A phenylalanine on a helix, close to a strand whose backbone is available for pairing, is the landmark of this site on a short-chain dehydrogenase/reductase (SDR) from Alphaproteobacteria. Every structure and binding outcome below is computed, with nothing measured in the laboratory.

Target sequence: MALPHLKATKGCIVHTASVSGTGGDWDMTAYNAAKDAVVNFTRALALDLGKSGICVNAVAPALTESDLTKDMLDDEALIAKFHERSALGKHARAEDIAGPVTFLASDDAALVTGAILAVDAGISASNGQPG

Starting minibinder, 71 residues: SHPGEIRPQIPKHGTTLVRFPNAMLYIYLLDENDNILYEAEARDSYTFDPAEKVDTDGPVYLRAIYEEDDN

The predicted pose of the binder on its target:
Amino acid sequence: MALPHLKATKGCIVHTASVSGTGGDWDMTAYNAAKDAVVNFTRALALDLGKSGICVNAVAPALTESDLTKDMLDDEALIAKFHERSALGKHARAEDIAGPVTFLASDDAALVTGAILAVDAGISASNGQPG
Amino acid sequence: SHPGEIRPQIPKHGTTLVRFPNAMLYIYLLDENDNILYEAEARDSYTFDPAEKVDTDGPVYLRAIYEEDDN
Repeated sequence: MALPHLKATKGCIVHTASVSGTGGDWDMTAYNAAKDAVVNFTRALALDLGKSGICVNAVAPALTESDLTKDMLDDEALIAKFHERSALGKHARAEDIAGPVTFLASDDAALVTGAILAVDAGISASNGQPG
Repeated sequence: SHPGEIRPQIPKHGTTLVRFPNAMLYIYLLDENDNILYEAEARDSYTFDPAEKVDTDGPVYLRAIYEEDDN
């Protein structure tokens, strides 16, 4: 079988960024800046560790269920707006983020480094025009 | 084989996974003066959020030492 010929990495790091680190949103200036830093840390570290055979990537979720988002999730009108802006019409649970992280940490991602992978139900795929 | 080591500055917030398969991992969170703020041992991988482990005003560095299994 051809699978034994796949090259494994020495190791990896996977960060959690946000769509707020790849595009701006309202009333979240400091959070946007912090998540922008995660995005560029990921790229810079990937370059520094590539010679060591270590991959460095990030996932970029959008609205995800957590203690931090609990109050937002109780606001039905607000959540409907988030769902309208996503291609899949929904927001994430924590386990929806875990699969992509596992992929980035696996040998299947051996040539993936410096990548920021949106895991956002498609919210960042649009150019802002109405659907 | 010889242990490997990395020591990057990392974001202070956000879940971070560090993985070195078939290895013992020794994870340290350091301040800019190399004081150990937090330490952990794990096999193969370790997932943490620095904000849950340390409370510091300055930058945070990850020191990861990985000792691969001999066989």

The binder's first strand and the following loop lie against target Val38, Phe41, Leu45 and Leu49. Its second strand pairs with the target strand carrying Cys12 and Val14. All replacements are in the binder, and each mutant is built on and compared with the current lead, initially the starting design.

## Mutant 1

Problem: What does Phe20Met do in the second strand?

Solution: It is predicted to bind more weakly. Phe20 rests against target Gly11 and Ile54, whereas the mutant cannot be placed reliably. A flexible chain may cover this surface less well than a flat ring.

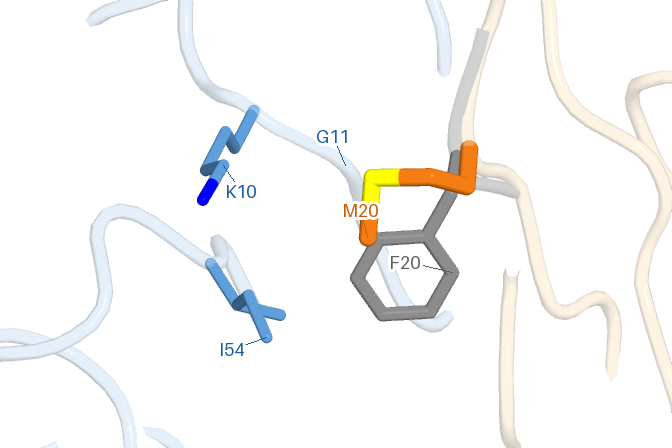
Phe20Met near target Lys10, Gly11 and Ile54, with the old side chain gray, the new one orange and target residues blue. Only one of the repeated predictions is pictured each time, with dashes for its possible hydrogen bonds; only those that persist from model to model count as bonds in the text.

## Mutant 2

Problem: How does Leu17Ser, in the same strand, fare?

Solution: The predicted loss is large. Leu17 meets target Val14 through both backbone hydrogen bonding and packing. With serine the binding geometry becomes uncertain, perhaps because the strand pairing needs nonpolar cover.

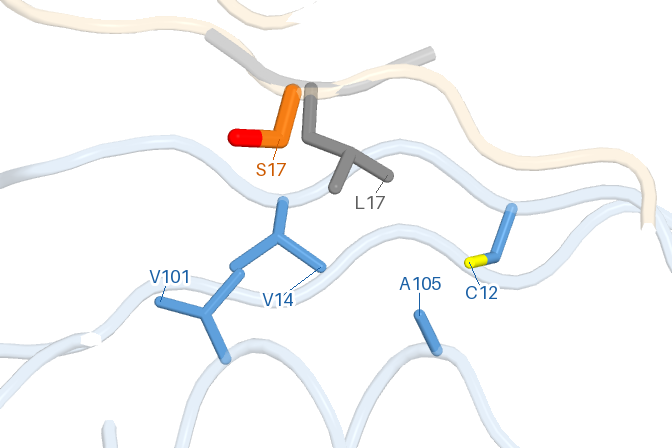
Leu17Ser with target Cys12, Val14, Val101 and Ala105.

## Mutant 3

Problem: What follows from Pro11Ala/Tyr66Lys, in the loop and sixth strand?

Solution: The calculation disfavors the pair. Pro11 nestles among target His15, Val38 and Phe41, while Tyr66 grazes target Lys10 and Ile54. No dependable complex emerges, and either replacement could be responsible.

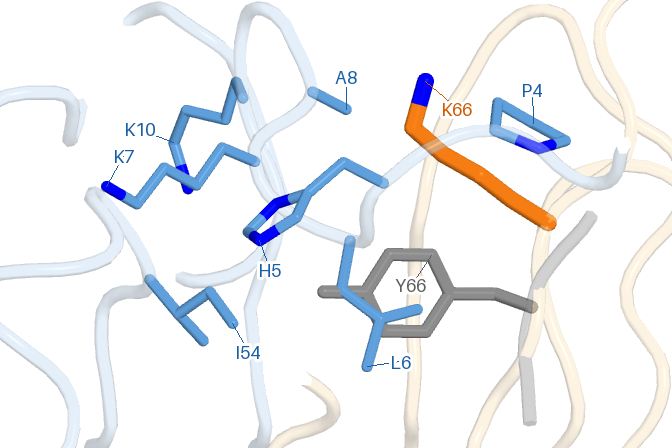
Tyr66Lys with nearby target residues, including Lys10 and Ile54.

## Mutant 4

Problem: Does Ala64Leu, in the sixth strand, matter?

Solution: It is predicted to bind more tightly and becomes the current lead. Neither side chain touches the target steadily, but binder Val18 gains contact with target Ile13. The larger residue may act indirectly, by adjusting the binder's own packing.

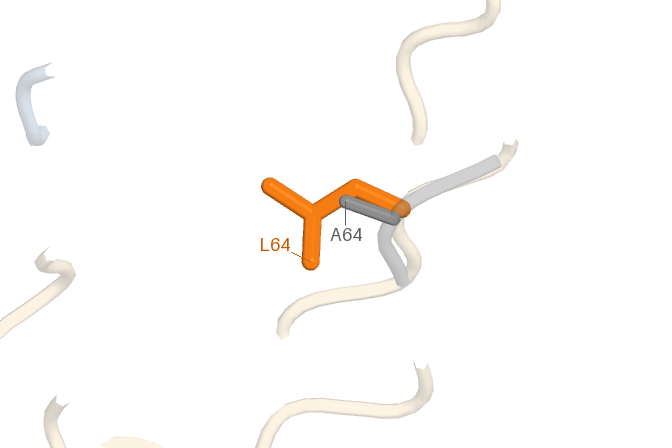
Ala64Leu, with no target residue close enough to draw.

## Mutant 5

Problem: What does Tyr66Lys do alone?

Solution: It makes a poorer predicted binder. Tyr66 now leans on target Lys10, and lysine gives up that contact. Binder Pro8 gains target Leu45, but binder Ile6 loses target Ile54, and binder Glu68 loses its salt bridge to target Lys10. Repulsion between the lysines may contribute.

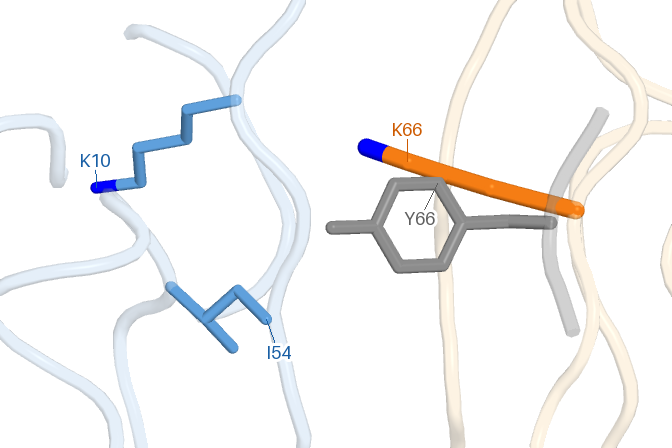
Tyr66Lys beside target Lys10 and Ile54.

## Mutant 6

Problem: How does the second strand respond to Leu17Tyr/Phe20Trp?

Solution: The pair is predicted to be very damaging. Tyr17 keeps the pairing with target Val14 and reaches target Val101 and Ala105, while Trp20 trades target Lys10 for Ile13. Binder Pro11 loses target His15, and the Glu68 salt bridge disappears. The bulkier rings may shift the binder, though their effects cannot be separated.

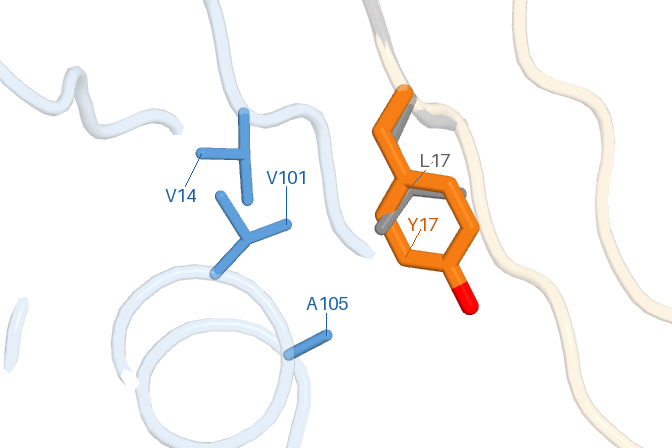
Leu17Tyr with target Val14, Val101 and Ala105.

## Mutant 7

Problem: What comes of Pro11Gln/Arg19Phe, in the loop and second strand?

Solution: Predicted binding is much weaker. Arg19 pairs with the backbone of target Cys12 and hydrogen-bonds to that of target Ala105. Phenylalanine has no side-chain donor, and glutamine brings polarity to proline's largely nonpolar seat. Either might explain why the mutant has no trustworthy placement.

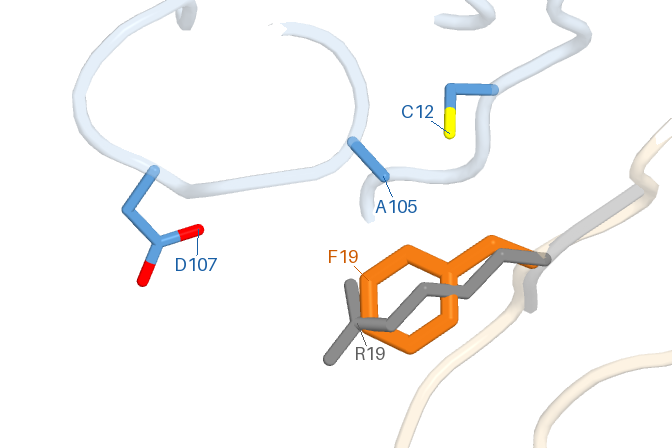
Arg19Phe with target Cys12, Ala105 and Asp107.

## Mutant 8

Problem: What is the effect of Asp49Ala, in another loop?

Solution: It is predicted to be tolerated, with no real change, and is not kept. Neither residue has a steady target contact, and only small rearrangements appear around binder positions 13 to 16.

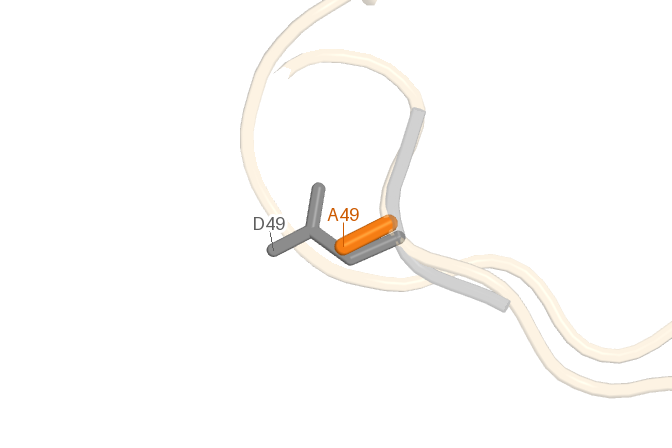
Asp49Ala, with no target residue near enough to show.

## Mutant 9

Problem: How does His13Leu/Gly14Ala, in the loop before the second strand, compare?

Solution: The calculation favors it, and both replacements join the current lead. The old residues only brush the target. Leu13 settles against target Tyr31, Ala34 and Lys35, with a backbone hydrogen bond to the last, and Ala14 meets target Val38. Added nonpolar contact plausibly outweighs the hydrogen bonds lost at binder Thr15 and Thr16, but the credit belongs to the pair.

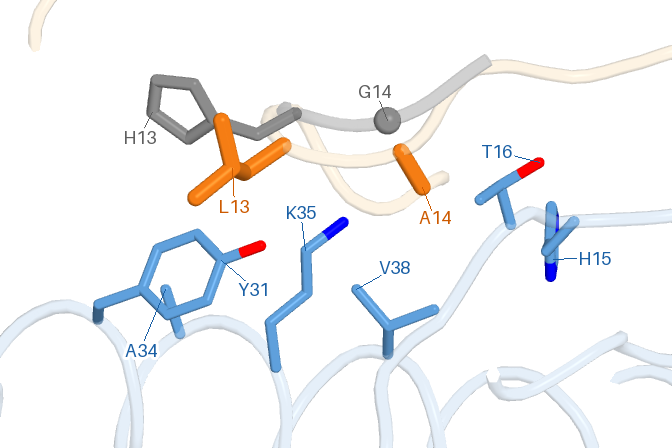
His13Leu/Gly14Ala with target residues including Tyr31, Ala34, Lys35 and Val38.

## Mutant 10

Problem: What happens with Pro8Val in the first strand?

Solution: This is a predicted gain and is carried forward. Pro8 only skims target Leu45, whereas valine, which suits strands, sits firmly against it. Binder Thr16 also regains its hydrogen bond to target His15, and binder Tyr66 contacts target Ile54.

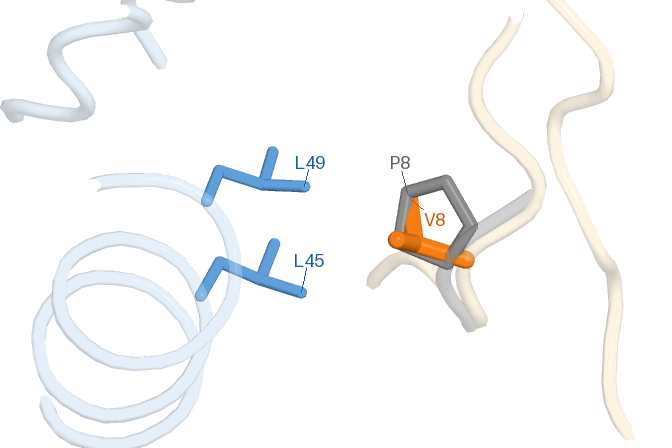
Pro8Val beside target Leu45 and Leu49.

## Mutant 11

Problem: How does the loop take Ile10Leu/Pro11Tyr?

Solution: It is a far poorer predicted binder. Position 10 stays at the fringe of target Phe41. Tyr11 adds target Ala34 and Ala37 but leaves His15. Binder Leu13 loses its hold on target Ala34 and Lys35, and binder Thr16 its hydrogen bond, suggesting a displaced loop.

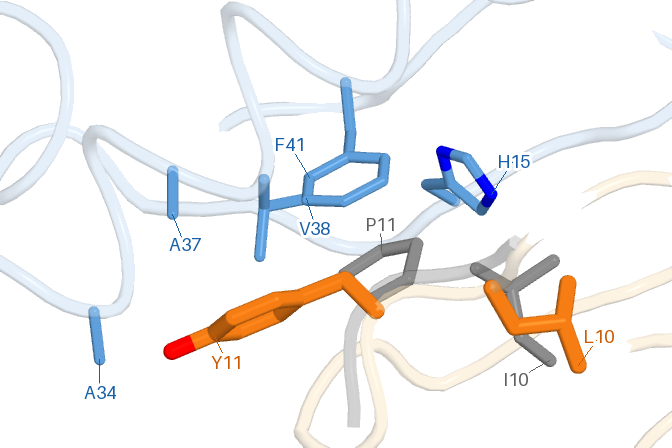
Ile10Leu/Pro11Tyr with target His15, Ala34, Ala37, Val38 and Phe41.

## Mutant 12

Problem: What does Val18Ile/Phe20Glu do to the second strand?

Solution: The calculation strongly disfavors it. Val18's packing against target Ile13 fades to a light touch, as does Phe20's against target Lys10, Gly11 and Ile54. A charge probably substitutes poorly for the ring, although Ile18 may share the blame.

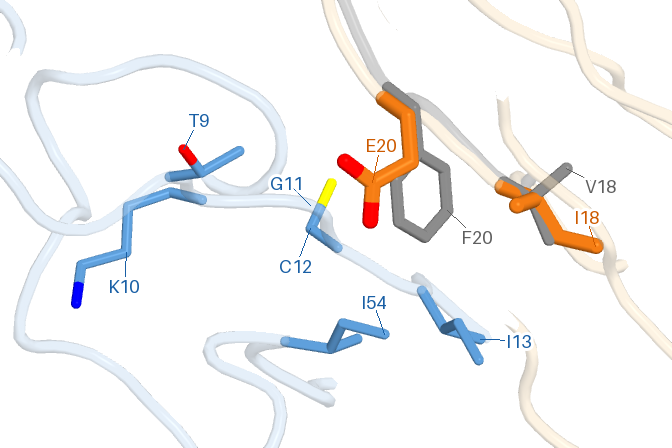
Val18Ile/Phe20Glu with target residues including Lys10, Gly11, Ile13 and Ile54.

## Mutant 13

Problem: How does Pro11Leu fare alone?

Solution: It is predicted to bind much more weakly. Leucine keeps target Val38 and Phe41 but exchanges His15 for Ala37. Although binder Ala14 now touches target His15, the hydrogen bond from binder Thr16 is gone. Proline's compact, rigid ring may be what positions this loop.

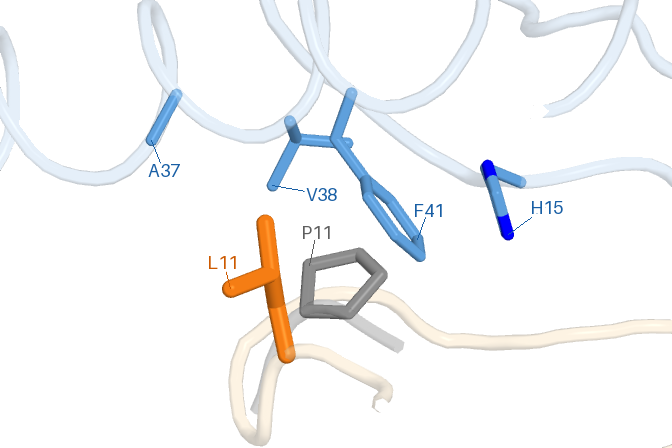
Pro11Leu among target His15, Ala37, Val38 and Phe41.

## Mutant 14

Problem: What results from Ile10Lys/Leu17Lys, in the loop and second strand?

Solution: A large predicted loss follows, with no reliable complex. Ile10 lies near target Phe41 and Leu17 covers target Val14, so both charges probably face nonpolar surroundings. This fits the serine result at position 17 without isolating either replacement.

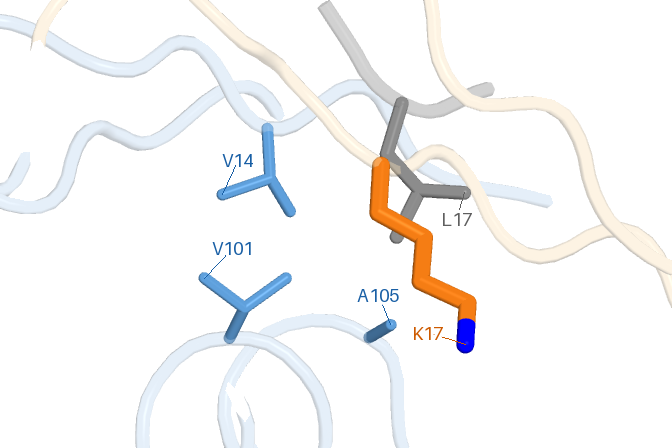
Leu17Lys, laid onto the earlier design's pose, with target Val14, Val101 and Ala105.

## Mutant 15

Problem: What about Val8Phe/Thr16Met, in the first and second strands?

Solution: The pair is predicted to be damaging. Phe8 extends beyond target Leu45 to Ile13 and Phe41, while Met16 touches target His15 without threonine's hydrogen bond. That missing bond or crowding by the ring could offset the wider contact.

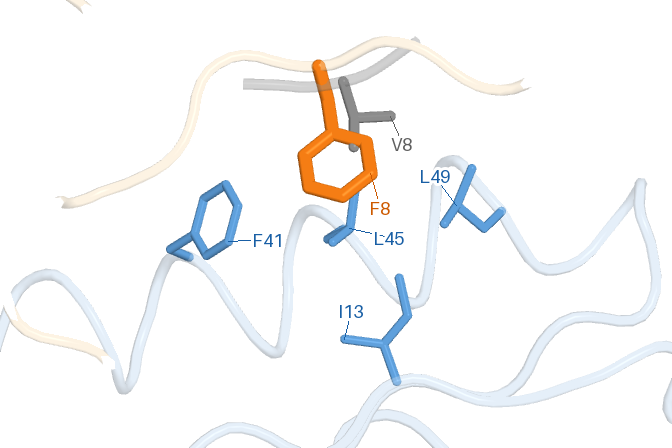
Val8Phe with target Ile13, Phe41, Leu45 and Leu49.

## Mutant 16

Problem: How does Gln9Leu, in the first strand, compare?

Solution: It is disfavored by the calculation. Both side chains lie against target Phe41, so the local contacts do not explain the result. The lost hydrogen bond between binder Thr16 and target His15 hints at an indirect effect.

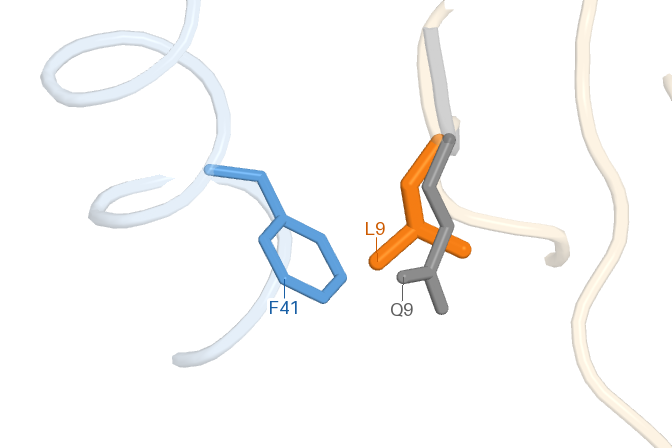
Gln9Leu beside target Phe41.

## Mutant 17

Problem: What does Pro11Ile do in the loop?

Solution: Predicted binding falls sharply. Isoleucine retains target Val38 and Phe41 but, like leucine and tyrosine, misses His15. Binder Thr16 loses its hydrogen bond, and binder Tyr66 leaves target Ile54. Proline's shape seems to matter more than nonpolar character alone.

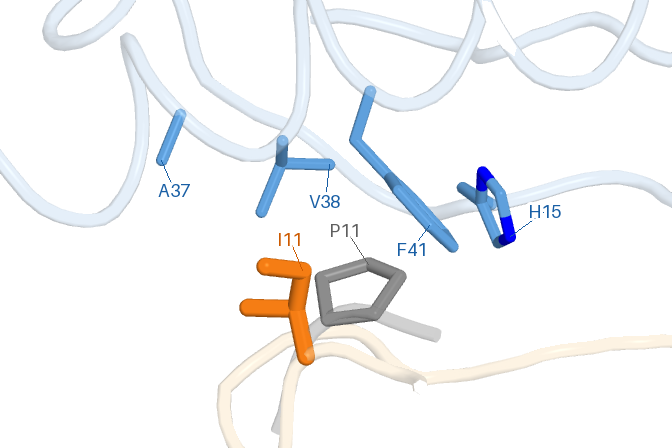
Pro11Ile among target His15, Ala37, Val38 and Phe41.

## Mutant 18

Problem: What follows from Thr15Ser/Thr16Val, where the loop enters the second strand?

Solution: This mutant is predicted to bind more weakly. Ser15 preserves the backbone pairing with target Thr16. Val16 still touches target His15 but lacks the hydroxyl to hydrogen-bond with it. That is a plausible cause, though serine may contribute.

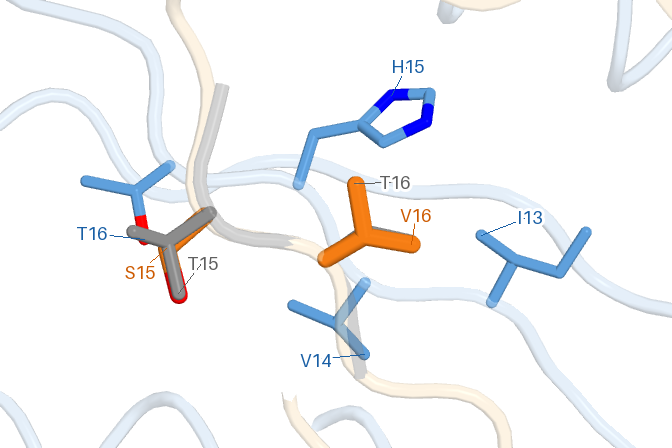
Thr15Ser/Thr16Val along target Ile13, Val14, His15 and Thr16.

## Mutant 19

Problem: What is the effect of Ile10Val in the loop?

Solution: It brings a predicted loss. The faint contact with target Phe41 vanishes, along with binder Thr16's hydrogen bond and binder Tyr66's contact with target Ile54. Isoleucine may help support the surrounding interface.

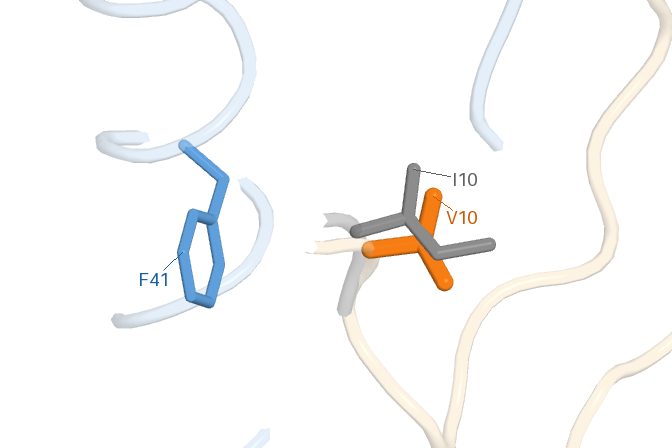
Ile10Val near target Phe41.

## What the target wants

The best design is mutant 10, carrying Pro8Val/His13Leu/Gly14Ala/Ala64Leu. It is a far better predicted binder than the start, and its interface is modelled with confidence.

Final sequence: SHPGEIRVQIPKLATTLVRFPNAMLYIYLLDENDNILYEAEARDSYTFDPAEKVDTDGPVYLRLIYEEDDN

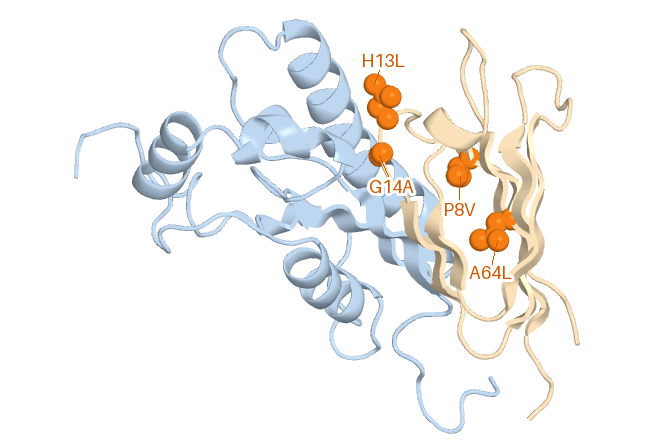
The final complex, with the target pale blue, the binder pale orange and side chains that differ from the start as orange spheres.

The predictions favor a binder that pairs with the target's backbone through positions 15, 17 and 19. Along that stretch they favor threonine's hydroxyl at 16 for target His15, a medium nonpolar leucine at 17 for target Val14, and phenylalanine at 20 over target Gly11 and Ile54. Binder Val18 meets target Ile13 and binder Arg19 bonds to target Ala105, though neither is tested alone.

Against the helices, the predictions favor valine at 8 for target Leu45, glutamine at 9 and isoleucine at 10 near target Phe41, and especially proline at 11 among target His15, Val38 and Phe41. The nonpolar pair Leu13 and Ala14 extends this surface, with binder Leu64 and Tyr66 in apparent supporting roles.

They argue against replacing Pro11, putting small polar or charged residues at 17, giving up the phenylalanine at 20, or placing lysine at 66 near target Lys10. Bulk for its own sake is also best avoided, since larger rings here reach more target residues yet appear in poorer predicted binders.